User: The target is a Rap1a immunity protein domain-containing protein from a Gammaproteobacteria bacterium.

Target sequence: MRTALLLISLFFWSVGVDAQERPQVWDYGVKECRSFLAAFDGWESGVESGIAEYLRYRGWLSGLVTGLSLATDMDVLQGVEPDGALRRIRIYCDERPDDDYFTAVMNLMKQLNPPEN

Starting minibinder: DEELRRAKLRLGVAVANQAEIDMEALEAGGVGDEERKVKEFTIFVARLFAPSFARKNGYSSKESFRELARLMREAAAAQ

This is the structural model for those sequences.
């Protein structure tokens, strides 16, 4: 929760930030996999409200990946298209419907960027 | 753009230093679920800044992140 902003906190150490606000996952990242699965099913079935909700999950993923990729000079999805990424996330969520969407997305990124050896 | 490249390397050093701290905290235990997610994310992000080094070493110890930070610092200075 505190790590990305705490690493920038080298610039904040001079201010003694003991009880500072901590980084947190926002928005669709905190929704459960169960909610993502419902949106995915609605999108596959052509239901208007499911399509809209699916696009919010896709937008959240795309924003995170864009930020990470620009910062690290890496394609963190390794060429996988966003809709293909969501299909892989669906597979994870089918097994773990109580996990949050952020965790599912992080699992995908780890799978696509494994340690060498 | 040289200034942007150096800024990214400095960010990488900061992330690697924090990843070392976070890995040590996770090894010690007693970290709650929300805190664990954030620490694991930091460790993952640190792996992205030096893919060749990260992939070869796996980021399984705090010494690996120290070496990553050192290499990035040298690269930032050398341009």
């Amino acid at each position: 929760m505190r790590t990305a902003l705490l690493l920038i906190s080298l610039f904040f150490w001079s201010v003694g930030v003991d009880a500072q606000e901590r980084p947190q996952v926002w928005d669709y990242g905190v929704k459960e996999c169960r909610s993502f699965l419902a949106a995915f099913d609605g999108w596959e079935s052509g239901v208007e409200s499911g399509i809209a909700e699916y696009l919010r999950y896709r937008g959240w993923l795309s924003g995170l990946v864009t930020g990470l990729s620009l910062a690290t000079d890496m394609d963190v999805l390794q060429g996988v298209e966003p809709d293909g990424a969501l299909r892989r996330i669906r597979i994870y969520c089918d097994e773990r419907p109580d996990d949050d969407y952020f965790t599912a997305v992080m699992n995908l990124m780890k799978q696509l960027n494994p340690p060498e050896n | 753009d040289e200034e942007l490249r150096r800024a990214k390397l400095r960010l990488g050093v900061a992330v690697a230093n924090q990843a070392e701290i976070d890995m040590e905290a996770l090894e010690a235990g007693g970290v709650g679920d929300e805190e664990r997610k954030v620490k694991e994310f930091t460790i993952f992000v640190a792996r992205l800044f030096a893919p060749s080094f990260a992939r070869k070493n796996g980021y399984s110890s705090k010494e690996s992140f120290r070496e990553l930070a050192r290499l990035m610092r040298e690269a930032a200075a050398a341009q």

Advisor: All structures and binding outcomes here are computational predictions, and none has been measured.

User: The binder's Glu63 sits in a loop with no steady contact with the target. Does E63L compromise recognition?

Advisor: No, predicted recognition improves, and this becomes the working design. The pose shifts, Leu63 forms a backbone hydrogen bond to the target's Asn117, and the binder's Phe41 gains packing against the target's Leu64. A backbone bond doesn't require leucine, so the benefit may be indirect.

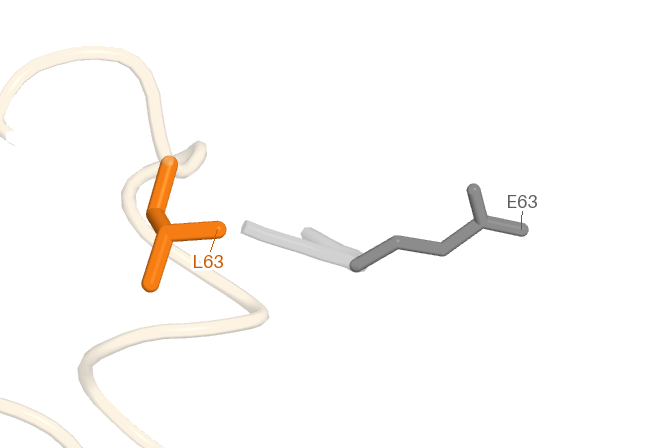
E63L, with the old binder laid onto the new pose, the old side chain gray and the new one orange; target residues, blue in these close-ups, are too distant to draw here. Here and below, any dashes link polar atoms that lie close in one sampled model; the text follows the consensus of the predictions, so the two can differ.

User: Arg73, in the binder's third helix, has no lasting target contact either. Give me a call on R73K: keep, cut, or indifferent?

Advisor: Cut; predicted binding worsens. Lys73 also stays clear of the target, while the binder's Lys56 stops packing against the target's Asp73. The charge is conserved, and the contacts offer no direct explanation.

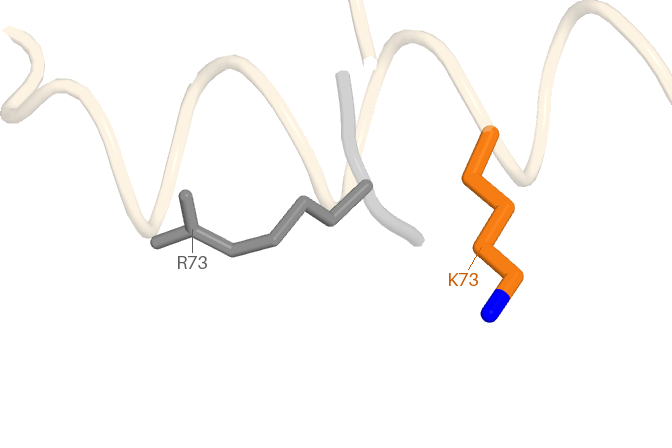
R73K, with no target residue near enough to draw.

User: Lys39, in the binder's second helix, lies near a like charge, the target's Arg22. In the model, does K39L tighten or loosen the complex?

Advisor: It loosens the modelled complex. Leu39 only grazes Arg22. The binder's Asp22 gains a salt bridge to that arginine and its Lys37 packs against the target's Asp100, but its Lys56 loses packing on the target's Asp73. Leucine may simply suit this polar spot poorly.

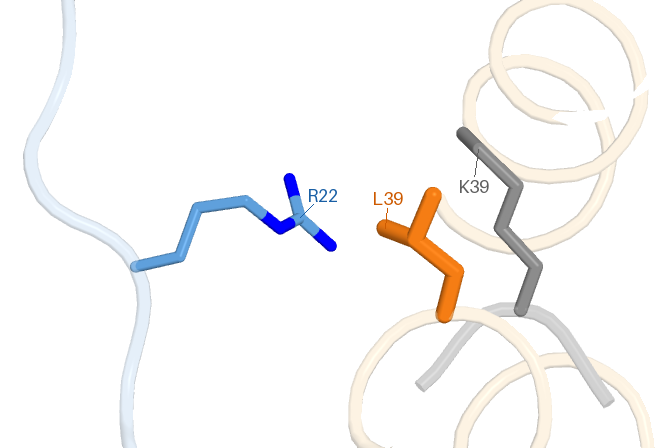
K39L beside the target's Arg22.

User: Lys8, in the binder's first helix, hydrogen-bonds to the target's Leu70 backbone and forms a salt bridge with its Asp73. Would you expect K8I to destabilise the complex?

Advisor: Yes, the predicted destabilisation is large, and the binder can no longer be placed reliably. Lysine's long, charged side chain can serve a backbone carbonyl and a carboxylate at once. Isoleucine can do neither, which probably removes an anchor.

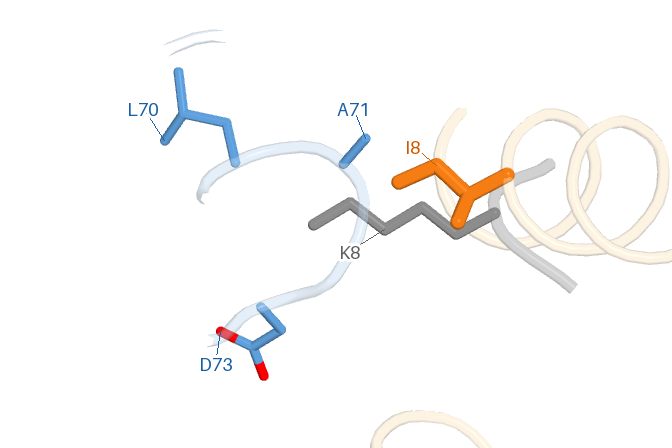
K8I with the target's Leu70, Ala71 and Asp73.

User: The binder's Leu63 has that backbone bond to the target's Asn117. How's binding affected by L63F?

Advisor: It isn't, really, in the prediction, so leucine stays. Phe63 holds no steady target contact, which suggests that the backbone bond is dispensable and that either hydrophobic residue suits this loop.

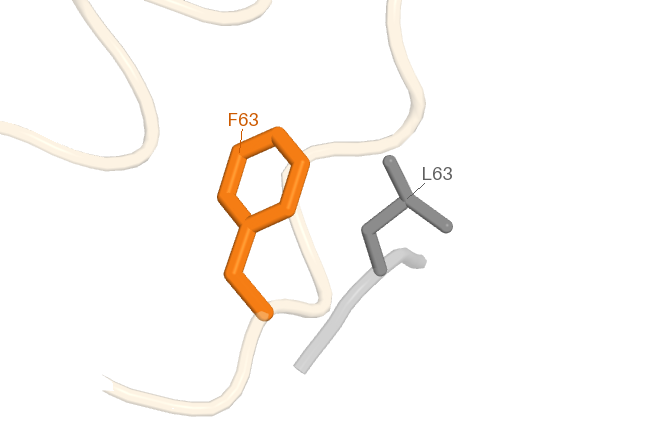
L63F, with the old binder laid onto the new pose and no target residue close enough to show.

User: Back to the binder's Lys39, near the target's positive Arg22. Does K39E compromise recognition?

Advisor: No, predicted recognition improves, and K39E joins E63L in the working design. Glu39 only brushes Arg22, with no salt bridge. Relieving repulsion can't be the whole story, since leucine also removes the positive charge, so the contacts leave the gain largely unexplained.

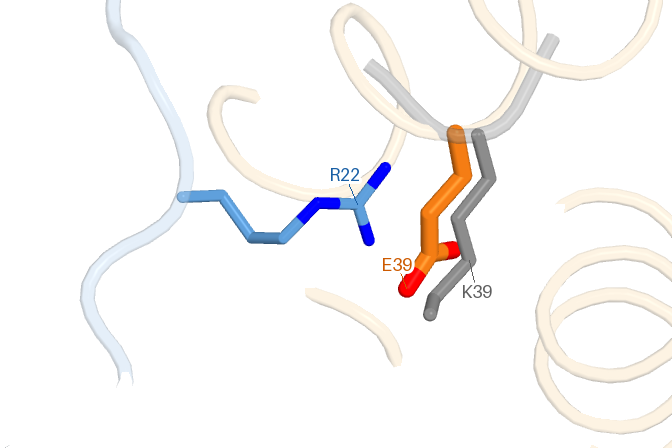
K39E beside the target's Arg22.

User: Thr42, in the binder's second helix, hydrogen-bonds to the target's Arg22. Keep, cut, or indifferent on T42G?

Advisor: Cut; predicted binding worsens sharply, and no dependable pose emerges. Glycine has no side chain to accept the bond and also tends to destabilise helices. Either effect could be responsible.

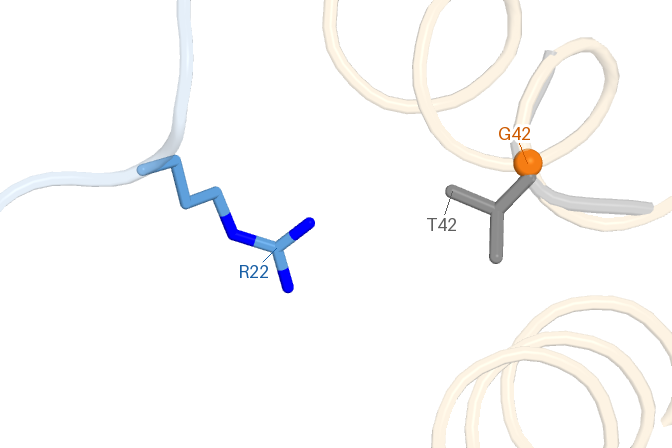
T42G with the target's Arg22.

User: Does L63Y, replacing the binder's loop leucine that bonds to the target's Asn117, tighten or loosen the modelled complex?

Advisor: It loosens it in the model. Tyr63 makes only glancing contact with Asn117. Since phenylalanine is tolerated, the added hydroxyl is the likely problem. Taken with the original glutamate, this hints that the position prefers a nonpolar side chain.

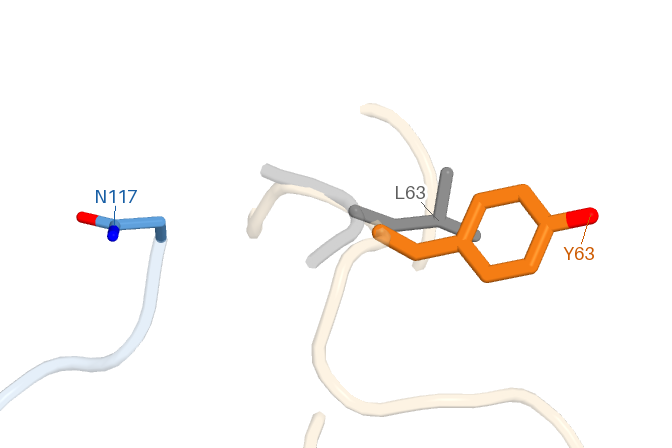
L63Y near the target's Asn117.

User: Phe44, in the binder's second helix, rests against the target's Met106, Met109 and Lys110. Would you expect F44Y to destabilise the complex?

Advisor: Yes, severe destabilisation is predicted, leaving no trustworthy pose. Two methionines and a lysine's hydrocarbon stem make a greasy seat on this target helix. It probably has no room or hydrogen-bond partner for a hydroxyl.

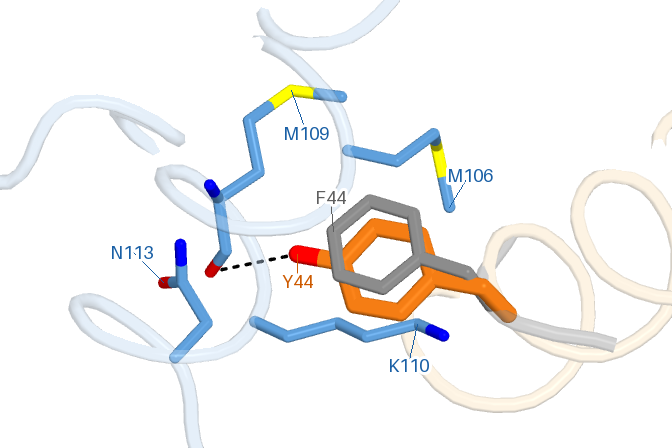
F44Y among the target's Met106, Met109, Lys110 and Asn113.

User: Glu40, a turn earlier on the same binder helix, just skims the target's Met106 and Lys110. How's binding affected by E40M?

Advisor: Negatively, according to the prediction. Met40 skims the same pair without gaining real packing, though the binder's Arg55 picks up a hydrogen bond to the target's Asp73 backbone. Losing a negative charge near Lys110 is a plausible cost.

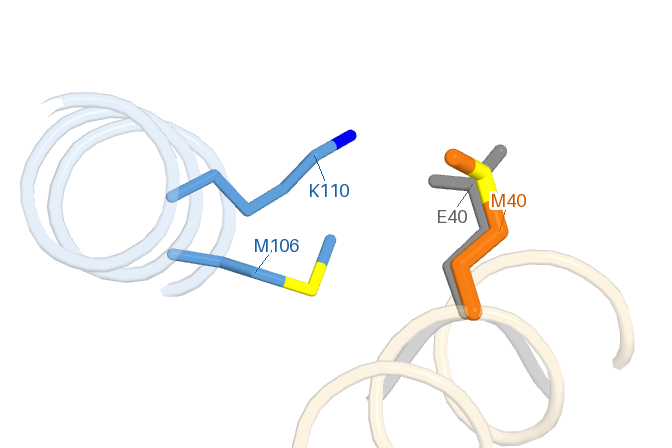
E40M with the target's Met106 and Lys110.

User: Asp22, in the binder's first helix, forms a salt bridge with the target's Arg22. Does D22A compromise recognition?

Advisor: Yes, predicted recognition is badly compromised, and the binder's placement becomes uncertain. Alanine can neither pair with arginine nor offset its charge, so an acidic residue here may help accommodate that target side chain.

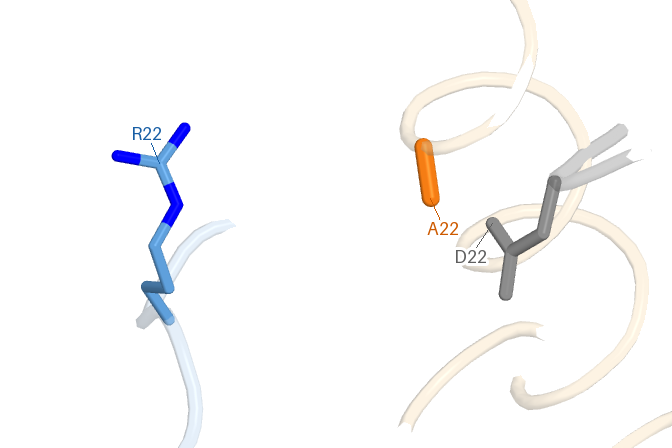
D22A opposite the target's Arg22.

User: Arg55, late in the binder's second helix, lies against the target's Met74. What's your call on R55L?

Advisor: Cut; predicted binding is far worse. Leu55 keeps no steady hold on the target. Although leucine is chemically a good match for methionine, arginine's reach and polar tip probably matter more along this target loop.

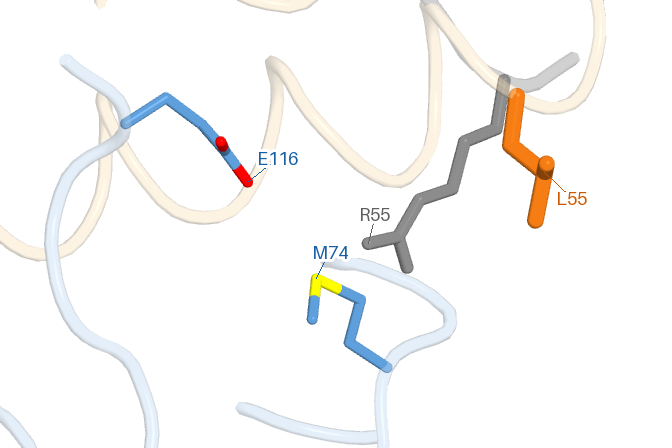
R55L with the target's Met74 and Glu116.

User: Take the binder's Phe44 again, seated on the target's Met106, Met109 and Lys110. Does F44Q tighten or loosen the modelled complex?

Advisor: It loosens the modelled complex greatly, and no convincing arrangement is found. Glutamine gives up the broad ring and brings a polar amide to a greasy surface. As with tyrosine, polarity seems unwelcome here.

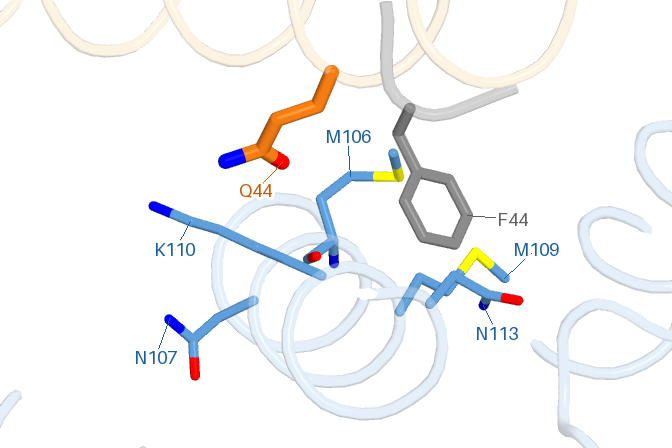
F44Q amid the target's Met106, Asn107, Met109, Lys110 and Asn113.

User: Phe49, in the binder's second helix, covers the target's Ala71 and Thr72. Would you expect F49L to destabilise the complex?

Advisor: Yes, the complex is predicted to be less stable. Leu49 retains Thr72 but loses Ala71, and the binder's Val45 comes away from the target's Leu68. Such small target residues probably need a large side chain to cover both.

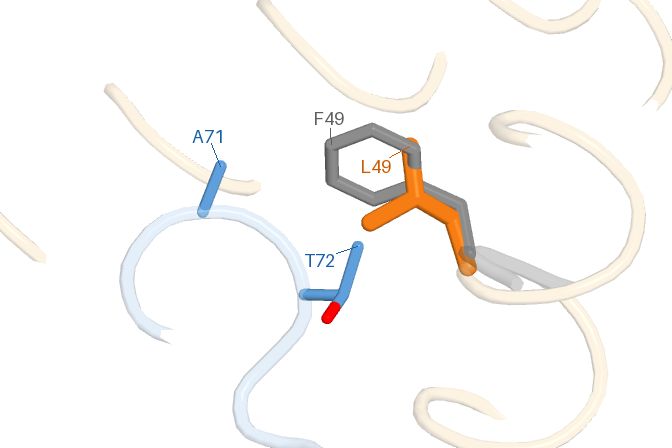
F49L over the target's Ala71 and Thr72.

User: Pro51, also in the binder's second helix, has no steady target contact in the working design. How's binding affected by P51K?

Advisor: Very positively, in the prediction, so P51K is carried forward with E63L/K39E. Lys51 hydrogen-bonds to the backbone of the target's Asn113 and Pro114, and the binder's Arg55 bonds to the target's Asp73 backbone. Lysine likely reaches exposed carbonyls just beyond the target's helix, and removing proline may also make the binder's helix more regular.

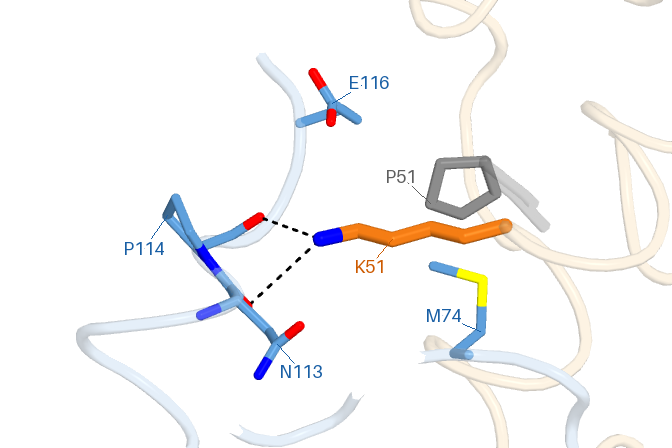
P51K with the target's Met74, Asn113, Pro114 and Glu116.

User: The binder's Phe44 now contacts the target's Asn113 as well as Met106, Met109 and Lys110. Does F44V compromise recognition?

Advisor: Yes, predicted recognition suffers heavily. Val44 keeps the other three contacts but loses Asn113. The binder's Leu48 and Lys51 gain packing on the target's Val76 and Met74, respectively, while its Gln18 and Asp22 let go of the target's Arg22. Being nonpolar seems insufficient, as the site apparently needs phenylalanine's size and flat shape too.

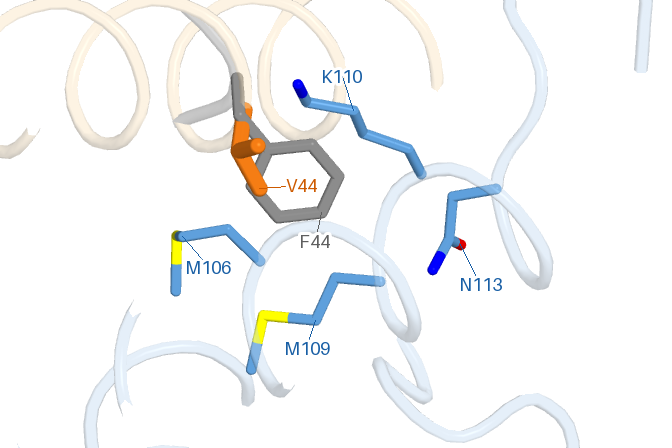
F44V among the target's Met106, Met109, Lys110 and Asn113.

User: Next door, the binder's Val45 sits against the target's Leu68. Keep, cut, or indifferent on V45I?

Advisor: Cut; predicted binding worsens. Ile45 still meets Leu68, but the binder's Gln18 and Val38 lose their packing on the target's Arg22. The extra carbon may crowd an already snug spot and nudge the binder aside.

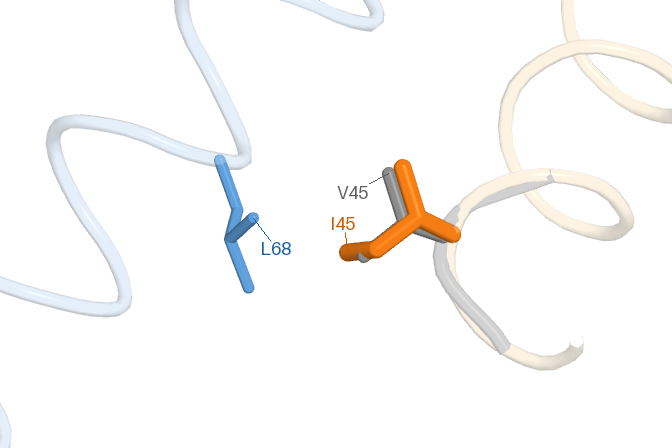
V45I against the target's Leu68.

User: The binder's Glu39 is only lightly in touch with the target's Arg22. Does E39R tighten or loosen the modelled complex?

Advisor: Neither; the modelled outcome is about the same, and glutamate stays. Arg39 puts a like charge near Arg22, which loses its contacts with the binder's Gln18, Asp22 and Val38, while the binder's Lys51 gains packing on the target's Met74. With arginine matching glutamate, no simple charge rule explains position 39.

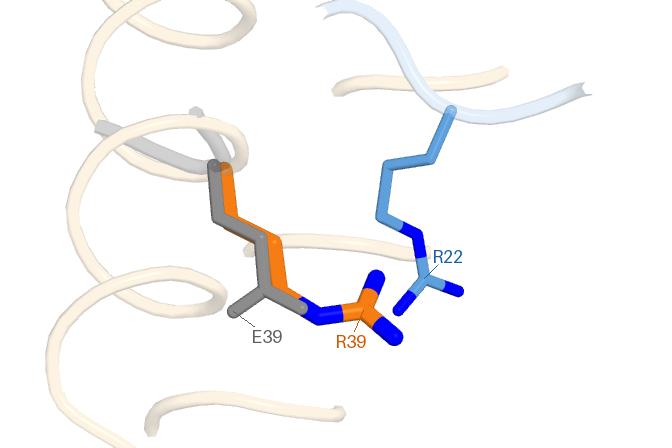
E39R beside the target's Arg22.

User: Ser61, in a binder loop, grazes the target's Glu116. Would you expect S61K to destabilise the complex?

Advisor: No, predicted stability stays about the same, so serine remains. Lys61 brushes the target's Glu116 and Asn117 without forming a salt bridge. The binder's Lys51 gains packing on the target's Met74, while its Gln18, Asp22 and Thr42 lose contact with the target's Arg22. Losing those contacts at no net cost suggests that Asp22 and Thr42 may matter for more than their direct bonds.

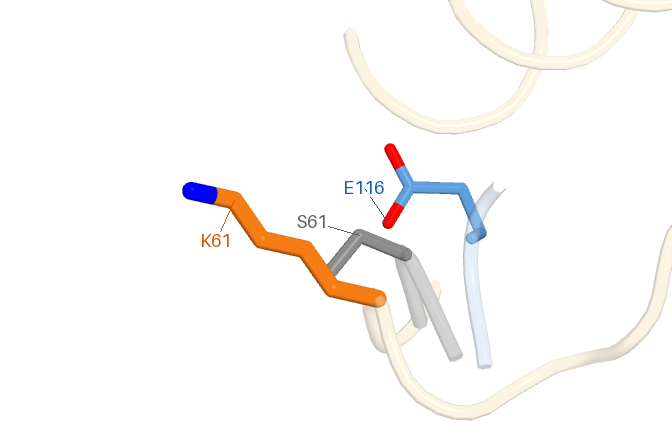
S61K near the target's Glu116.

User: Which design comes out best overall, and what does this target want from a binder?

Advisor: The best is K39E/P51K/E63L, predicted to bind far better than the start, with a confidently modelled interface.

Its sequence: DEELRRAKLRLGVAVANQAEIDMEALEAGGVGDEERKVEEFTIFVARLFAKSFARKNGYSSKLSFRELARLMREAAAAQ

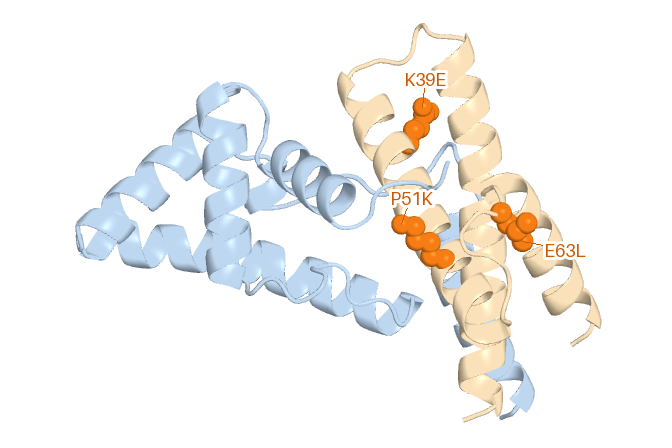
The whole final complex, with the target pale blue, the binder pale orange and the side chains that differ from the start as orange spheres.

The predictions favor a closely fitted hydrophobic face on the binder's second helix. That means Phe44 on the target's Met106, Met109, Lys110 and Asn113, Phe49 over its Ala71 and Thr72, and the compact Val45 against its Leu68. The binder's Phe41 and Leu48 complete this face, though neither is tested by mutation.

Around it, they favor long, positive side chains that reach the target's backbone: Lys8 to Leu70, with a salt bridge to Asp73, Lys51 to Asn113 and Pro114, and Arg55 to Asp73. The binder's Asp22 and Thr42 are worth keeping opposite the target's Arg22, as is its Glu40, which pairs with the target's Lys110 in the final model. Glutamate or arginine serves at binder position 39, and leucine or phenylalanine at 63.

They disfavor polar or smaller residues at binder position 44, a smaller one at 49, extra bulk at 45 and proline at 51. They also argue against hydrophobic replacements at 8, 39, 40 and 55, and against assuming that a conservative swap is harmless, even away from the interface.